Mutating a minibinder against a Nitrospirota transcriptional repressor

The target is a transcriptional repressor from Nitrospirota: MATSIVDSLKAGGKKLTKARKAILAVLERNTLPITAAEVHAGLVKARTDVDLVTVYRNLAMLQELGLVNAVGFHEGQMRYEVVHGRAHHHHIQCRGCGKIIDLMLCPLKKLTKLIEEQTKFAVDGHALEFFGWCPQCR

The starting binder has 90 residues: GLTARMSRDLEEFMETLEELVREFPEAQYTAKKMADMVMKELAEYDEDSGNDEALARYLARRLKEARRLLREARRHHRRGGDMAEFFRRQ

Structure prediction before any mutation:
């Protein structure tokens, strides 16, 4: 995965800077999406002294290159995660407490085929987020 | 300094959009679009050749726009307006 990230940066004309490497490391250590403020806190803990706007700049660049996903929520802060190849990573967030559960399955194969048939596009990705109430909040 | 101001304005911009969506769920698409525009501008900004003062003015402008939208949404809601129609026009 790290080699693929380097290859994607090179294809986009970008270098793997110390700041980018540190941001990716913070994101990779977290199995669930985290906020830009949490990324920044992780960088401070790792003694990478950057400001929040620099964190956002790098997250935006990594997102543009497809290396980071922004996971937006109706009632929560924007959160970010590393893209792990073709593995389907969907999330469900509790509207009460904000708890996020990782969903390791994607039931969209049939839907994707219908879309390709209808539009003649070759579909190479999708974004899908779920919201609900965890056992503690329902 | 200038970087601290930009960080503050960006944080306040995102917080304003979060408040907008929390208060008016119908704003979700509009808020996402506004956030995406700012993120795209940040992604295109080259720190070595970019104009920090121009970016700072851009972020301040976007924050002002987000705050205005929140105020207008609140006013429209208080007058009993259709919030889905309101955000469709944004």
């Amino acid at each position: 995965m790290a080699t693929s990230i380097v290859d994607s940066l090179k294809a986009g004309g970008k270098k793997l800077t110390k700041a980018r490497k540190a941001i990716l490391a913070v994101l990779e250590r977290n199995t669930l999406p985290i906020t830009a403020a949490e990324v920044h806190a992780g960088l401070v803990k790792a003694r990478t002294d950057v400001d929040l706007v620099t964190v956002y700049r790098n997250l935006a660049m990594l997102q543009e290159l497809g290396l980071v996903n922004a996971v937006g929520f109706h009632e929560g802060q924007m959160r970010y995660e590393v893209v792990h190849g073709r593995a389907h990573h969907h999330h469900i967030q509790c509207r009460g407490c904000g708890k996020i559960i990782d969903l390791m399955l994607c039931p969209l194969k049939k839907l994707t085929k219908l879309i390709e048939e209808q539009t003649k596009f070759a579909v190479d990705g999708h974004a899908l987020e779920f919201f609900g109430w965890c056992p503690q909040c329902r | 300094g200038l970087t601290a101001r930009m960080s503050r304005d960006l944080e306040e911009f995102m917080e304003t959009l979060e408040e907008l969506v929390r208060e008016f769920p119908e704003a979700q698409y509009t808020a996402k679009k506004m956030a995406d525009m700012v993120m795209k501008e940040l992604a295109e900004y080259d720190e070595d050749s970019g104009n920090d003062e121009a970016l700072a003015r851009y972020l301040a402008r976007r924050l002002k726009e987000a705050r205005r939208l929140l105020r207008e949404a609140r006013r429209h809601h208080r007058r009993g307006g259709d919030m889905a129609e309101f955000f469709r026009r944004q």

All structures and effects on binding here are computed predictions, untested by experiment.

The first candidate carries E72F, in binder helix 3, where the glutamate has no lasting contact with the target. The mutation is predicted to be harmless. The phenylalanine finds no steady partner either, so this position is probably too remote to matter. The starting design remains the parent sequence, the best so far and the basis for the next candidate.

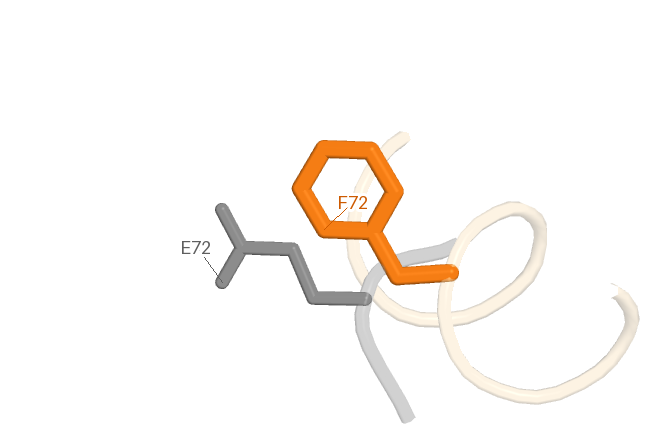
E72F has no target residue near enough to draw; close-ups show the old side chain in gray, the new one in orange and target residues in blue. Only one of the repeated predictions is pictured each time, with dashes for its possible hydrogen bonds; the text goes by what most predictions agree on, which may be fewer bonds.

Next come S7Y and V21Y, both in binder helix 1. The serine hydrogen-bonds to the backbone of target V53, and the valine rests against target H74. Predicted binding is much weaker, and the pair is dropped. The binder can no longer be placed reliably on the target. A tyrosine may be too bulky where a serine approaches the backbone so closely, but either mutation could be responsible.

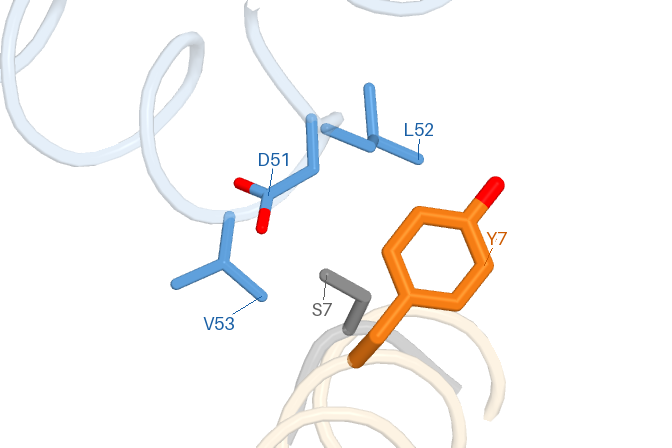
S7Y is shown with target D51, L52 and V53.

M39R and K40L alter neighbors in binder helix 2. M39 lies against target Y56, A60 and Y80, while K40 only grazes target E64. Together they are predicted to be harmful, so the parent sequence stays. No dependable binding arrangement emerges. Pushing a charged arginine into a largely nonpolar patch is a plausible cause, although K40L cannot be cleared.

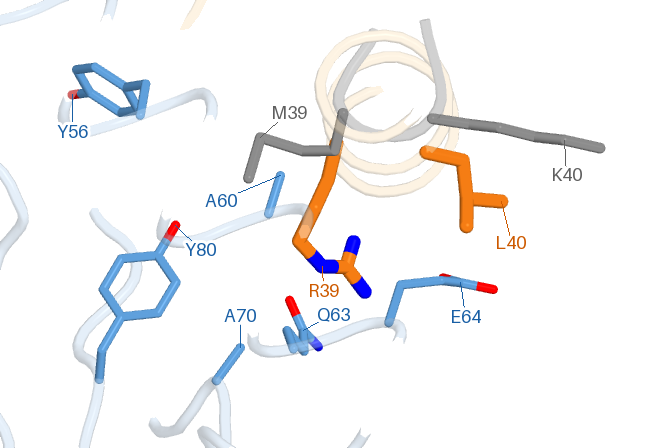
M39R and K40L are shown with target Y56, A60, Q63, E64, A70 and Y80.

R22N replaces a helix 1 arginine that has no persistent partner on the target. Affinity is expected to stay about the same, and the mutation is not kept. The asparagine also makes no steady contact, suggesting that length and charge here matter little to this parent sequence.

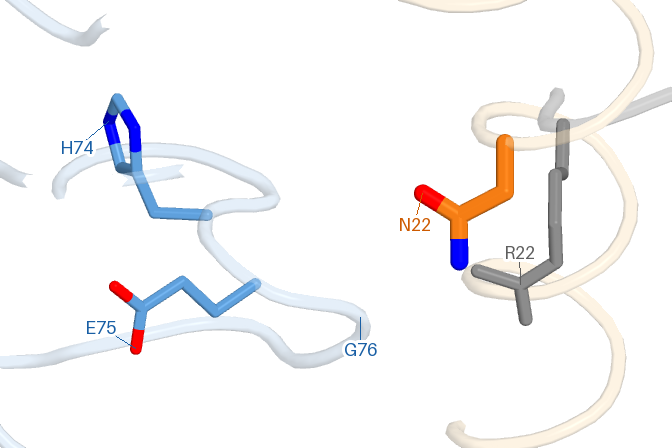
R22N is shown with target H74, E75 and G76.

A43G removes the methyl group with which this helix 2 residue touches target A60. It is predicted to be tolerated, leaving the parent sequence in place. The glycine just brushes target A60 and M61. Elsewhere, binder K32 gains a hydrogen bond to the backbone of target A70 and contact with G72, while binder T3 leaves target D51 and binder S7 loses its hydrogen bond. These gains and losses may cancel.

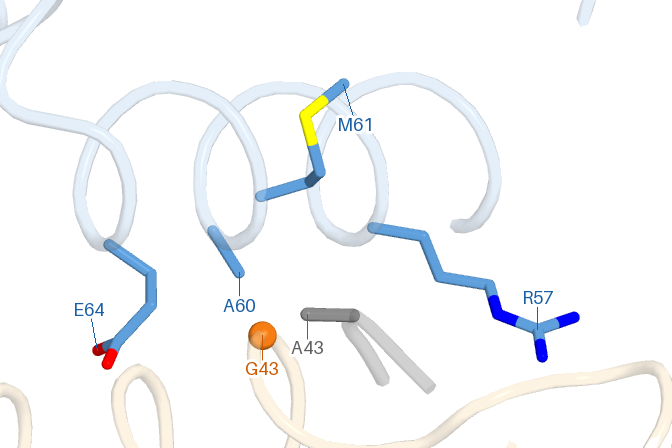
A43G is shown with target R57, A60, M61 and E64.

E47Q neutralizes a binder loop glutamate that forms a salt bridge with target R57. Predicted binding is essentially unchanged, and the mutation is not adopted. The glutamine lies against target K14 instead. Binder S7 and K32 gain contacts with target V53 and G72, respectively, and binder T3 loses target D51. The salt bridge seems either dispensable here or offset by the new contacts.

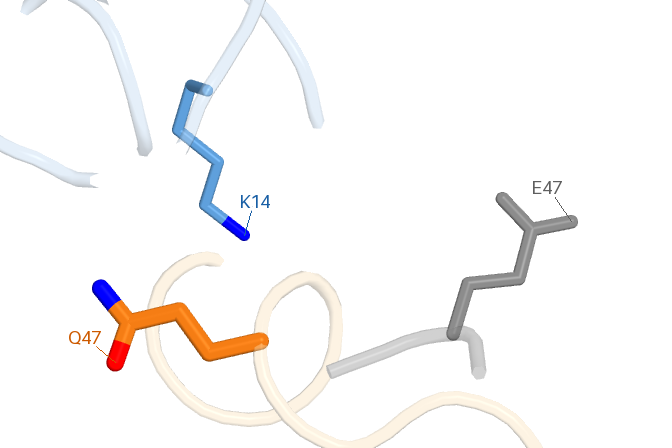
E47Q is shown with target K14, with the old binder overlaid on the new pose.

M39I puts a branched hydrophobic residue where the binder's methionine meets target Y56, A60 and Y80. This is expected to reduce affinity, and it is discarded. The modelled complex is too uncertain to give contacts. Hydrophobicity alone appears insufficient: isoleucine branches next to the backbone and may lack the reach and flexibility to fit against the two tyrosines.

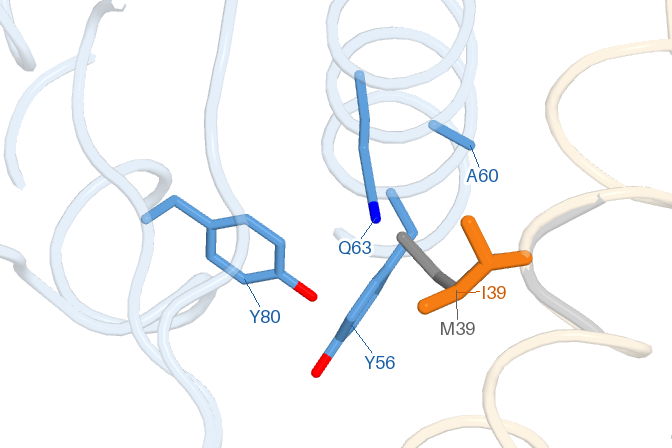
M39I is shown with target Y56, A60, Q63 and Y80, with the variant overlaid on the earlier design's pose.

L42E and A43E introduce two acids into helix 2, where the leucine contacts target Y56 and R57 and the alanine contacts target A60. The pair is predicted to be severely damaging and is left behind. There is no trustworthy placement of the binder to inspect. Despite the nearby arginine, partly burying two carboxylates probably costs more than charge attraction returns, though their separate effects are unknown.

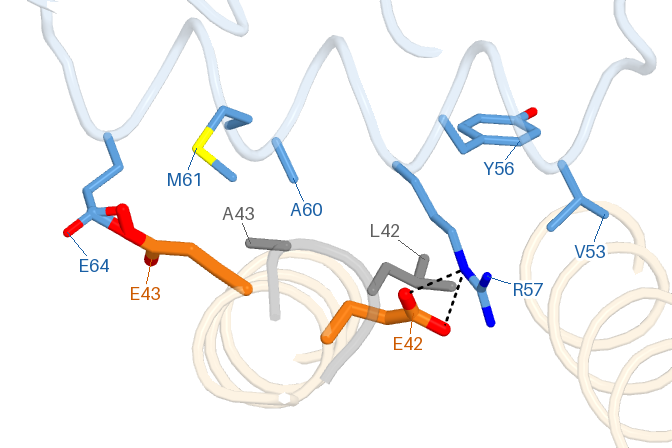
L42E and A43E are shown with target V53, Y56, R57, A60, M61 and E64.

M39V tries a smaller side chain in place of the methionine that touches target Y56, A60 and Y80. Predicted binding is weaker, so methionine stays. Again the binder has no well-defined placement. Valine shares isoleucine's early branch and is shorter still, supporting the inference that this patch prefers a long, flexible, uncharged side chain.

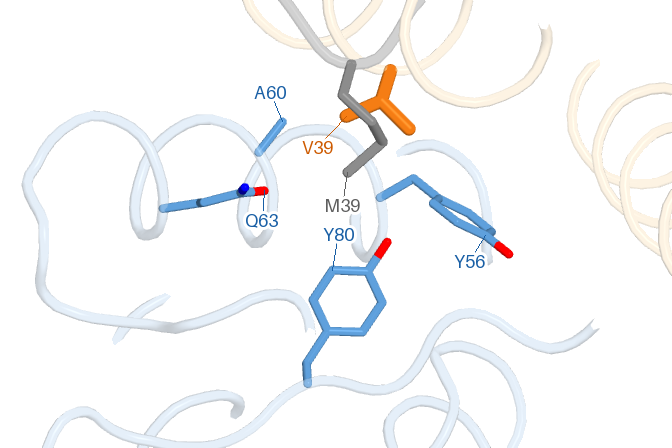
M39V is shown with target Y56, A60, Q63 and Y80.

A35H changes a helix 2 alanine, one turn from binder M39, that makes no steady target contact. It is predicted to be highly advantageous, and this candidate becomes the parent sequence. The histidine reaches target M78 and Y80 and hydrogen-bonds to Y80. Its ring probably fills space that alanine left empty while offering the tyrosine a polar partner. Binder D36 also gains a hydrogen bond to target Q63, and binder K32 meets target A70. Binder S7 trades its hydrogen bond for simple contact with target V53, while binder T3 and L42 ease away from target D51 and R57, respectively.

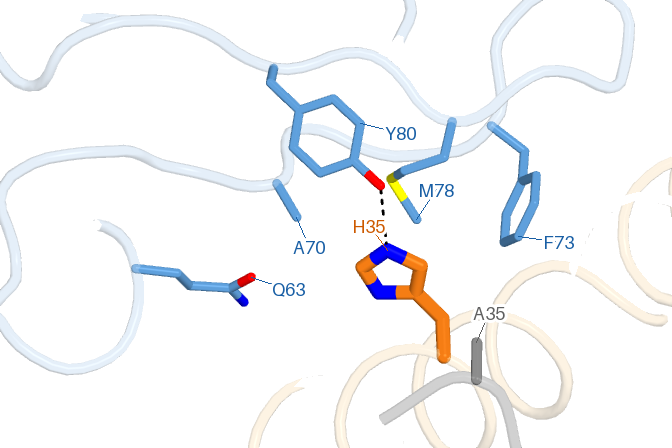
A35H is shown with target Q63, A70, F73, M78 and Y80.

On that background come R22Y and K32N. Binder R22 now skims target G76, and K32, in helix 2, lies along target A70, G72 and M78. The combination is predicted to be damaging and is not retained. The tyrosine still only skims G76, while the asparagine makes faint contact with target G72, F73 and M78. Binder E18 gains target F73, but binder A43 loses target E64. Losing the lysine's long carbon chain may be the cost, although it is not tested alone.

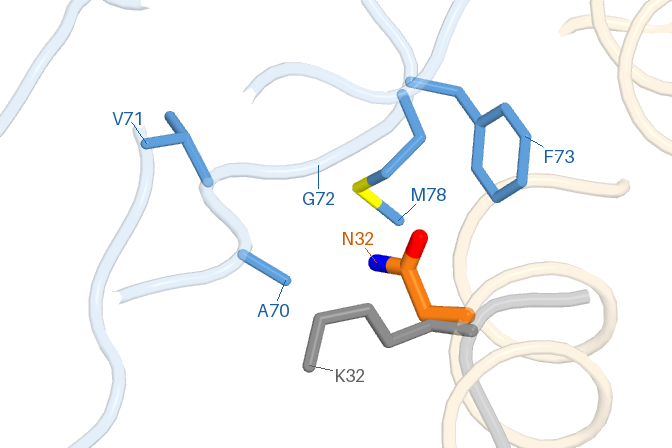
K32N is shown with target A70, V71, G72, F73 and M78.

V21L and E47W change a helix 1 valine that now touches target F73 and the loop glutamate paired with target R57. They are expected to reduce affinity sharply, and neither is kept. The leucine hardly reaches target H74, and the tryptophan contacts R57 without a salt bridge. Binder L17 and A31 lose target F73, binder Y45 loses R57, and binder E44 comes near the like-charged target E64. Looser packing around F73 and poorer charge pairing could both contribute.

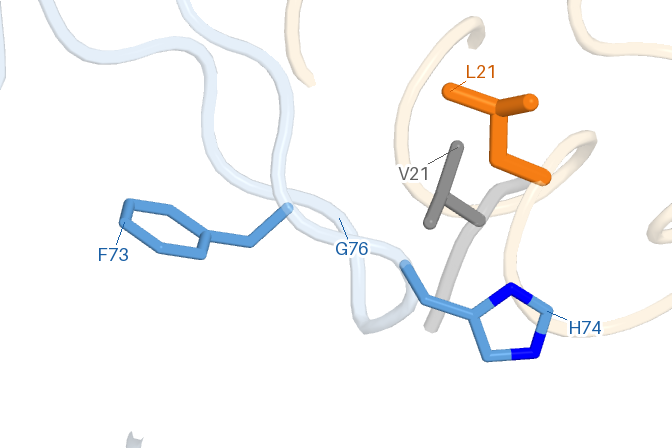
V21L is shown with target F73, H74 and G76.

L42I swaps in an isomer where the binder's leucine now only lightly touches target Y56, R57 and A60. The swap is predicted to be tolerated, and the parent sequence stands. Isoleucine sits more firmly against R57 and A60, but binder K32 and Y45 lose target A70 and R57, respectively, and binder E44 approaches target E64. The closer local fit may be offset by those changes.

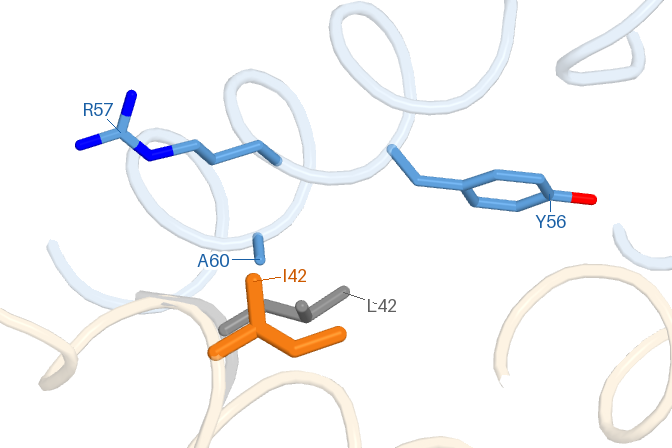
L42I is shown with target Y56, R57 and A60.

H35F and L42M replace the histidine that contacts target M78 and hydrogen-bonds to Y80, and the leucine that brushes target Y56, R57 and A60. Predicted binding is far weaker, so both are set aside. The phenylalanine touches target A70, M78 and Y80, and the methionine touches R57. The hydrogen bond to Y80 is gone, as is the one from binder D36 to target Q63. This suggests that a ring at position 35 benefits from polar atoms, though L42M may share the blame.

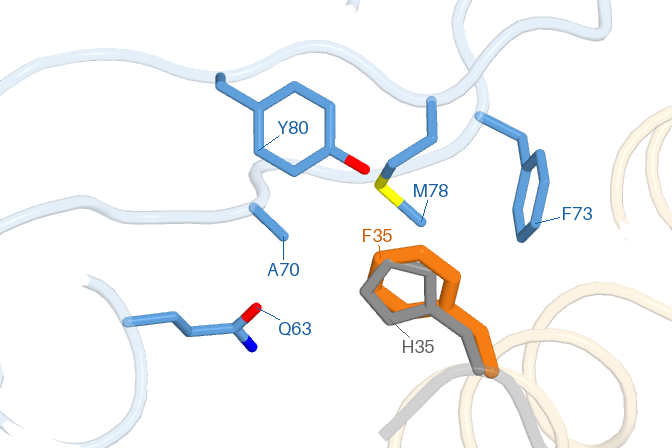
H35F is shown with target Q63, A70, F73, M78 and Y80.

H35N and L42A shrink the same two binder residues, one against target M78 and Y80, the other close to target Y56, R57 and A60. This pair is predicted to be harmful and is not carried forward. The asparagine hydrogen-bonds to target Y56 and touches F73, and the alanine meets target R57. The binder shifts, gaining contacts early in helix 1 while its L17 and V21 lose target F73 and its K32 loses target A70. Polarity without the ring's bulk may be inadequate, but the second mutation clouds that reading.

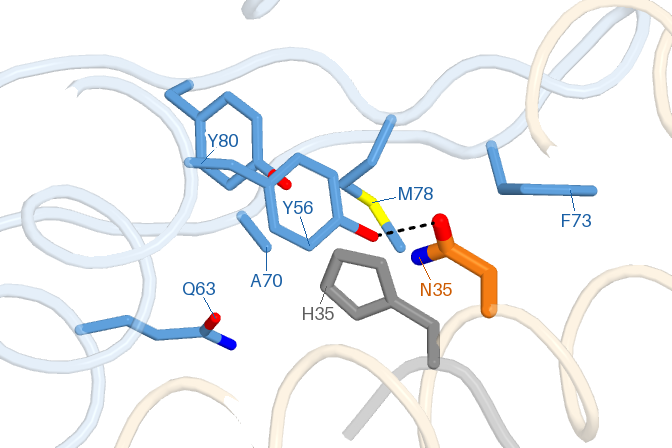
H35N is shown with target Y56, Q63, A70, F73, M78 and Y80.

L10Q places an amide in helix 1 where leucine sits against target V53 and Y56. The mutation is expected to reduce affinity, and leucine is retained. Glutamine keeps the contact with Y56 but loses V53. A polar tip is probably a poor match for the valine's purely hydrocarbon side chain.

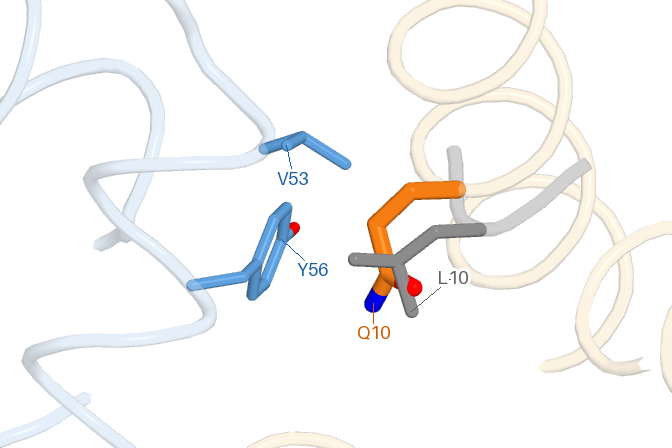
L10Q is shown with target V53 and Y56.

E18R reverses a helix 1 charge beside target G76 and Q77, while E47D shortens the loop acid paired with target R57. Together they are predicted to be helpful, giving a new parent sequence. The arginine still contacts G76 and Q77, and the aspartate preserves the salt bridge. The binder shifts so that its T3 meets target D51, its M6 meets target V53, and its S7 again hydrogen-bonds to the V53 backbone. In exchange, binder L17 and V21 leave target F73, and binder K32 leaves target A70. A positive charge may suit the neighborhood of target E75, though no salt bridge appears there and neither mutation can be credited alone.

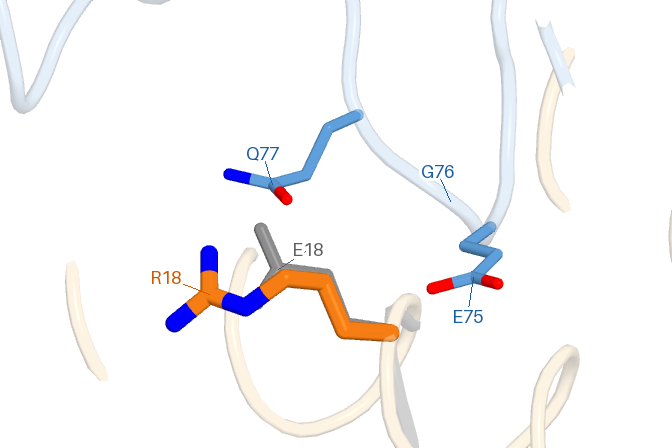
E18R is shown with target E75, G76 and Q77, with the old binder overlaid on the new pose.

T3M and K32L put hydrophobic residues where the helix 1 threonine touches target D51 and the helix 2 lysine now touches target F73. Little change in affinity is expected, and the parent sequence is kept. Methionine reaches target V53 as well as D51, and leucine maintains the F73 contact. Position 32 may contribute mainly through its carbon chain. The added V53 contact brings no evident benefit.

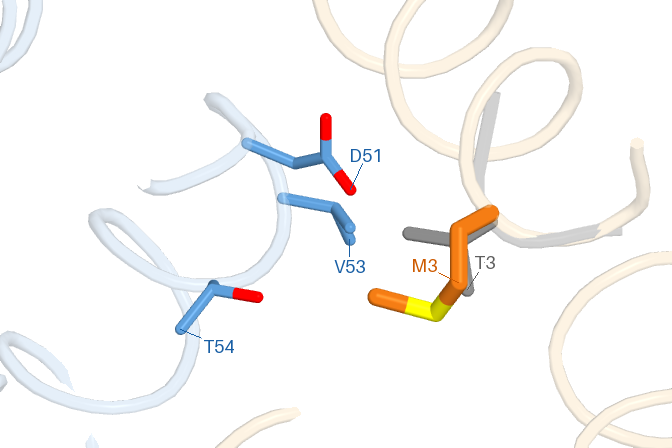
T3M is shown with target D51, V53 and T54.

L42D and D52Y change the helix 2 leucine lying against target Y56 and R57 and a helix 3 aspartate that forms a salt bridge with R57. The combination is predicted to be very harmful and is rejected. The new aspartate makes a salt bridge and hydrogen bonds with R57, and the tyrosine also touches and hydrogen-bonds to it. However, position 42 loses target Y56, position 52 loses its salt bridge, and binder S7 loses its hydrogen bond. The new polar contacts may not repay those losses and the cost of stripping water from an acid.

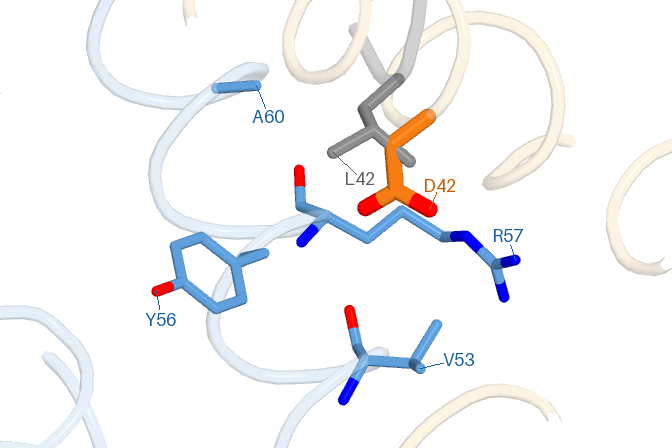
L42D is shown with target V53, Y56, R57 and A60.

The best design overall carries E18R, A35H and E47D, with a confidently modelled interface and much stronger predicted binding than the start: GLTARMSRDLEEFMETLRELVREFPEAQYTAKKMHDMVMKELAEYDDDSGNDEALARYLARRLKEARRLLREARRHHRRGGDMAEFFRRQ

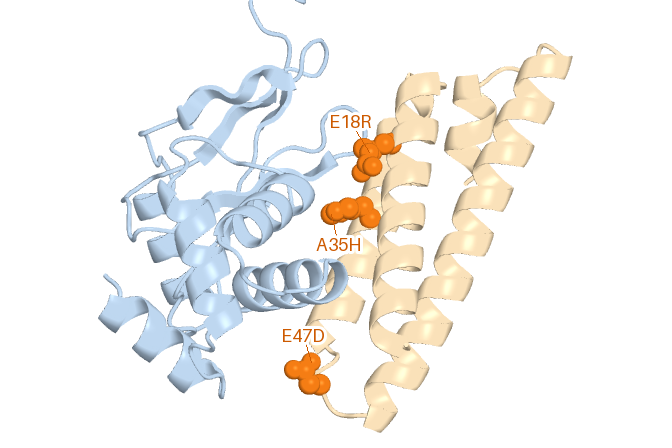
The whole final complex shows the target in pale blue, the binder in pale orange and the side chains changed by E18R, A35H and E47D as orange spheres.

Against this target, the predictions favor a largely nonpolar core with a few well-placed polar groups. In helix 2, binder M39 covers target Y56, A60 and Y80, and its long, flexible chain is preferred to isoleucine or valine. Histidine at binder position 35 gives the only gain traceable to one mutation. It ends up against target F73 and M78, without its earlier hydrogen bond to Y80, so that bond is unlikely to be its whole value. Binder position 42 accepts leucine or isoleucine, and position 10 favors leucine over glutamine against target V53 and Y56.

Around that core, the favored design keeps a small serine at binder position 7 near the target V53 backbone, arginine at 18 beside target G76 and Q77, and aspartates at 47 and 52 facing target R57. The predictions argue against early branching at binder position 39 and a polar residue at 10. Less certainly, because the mutations come in pairs, they also disfavor charges at 39, 42 and 43, larger side chains at 7, 21 and 47, and phenylalanine or asparagine in place of H35.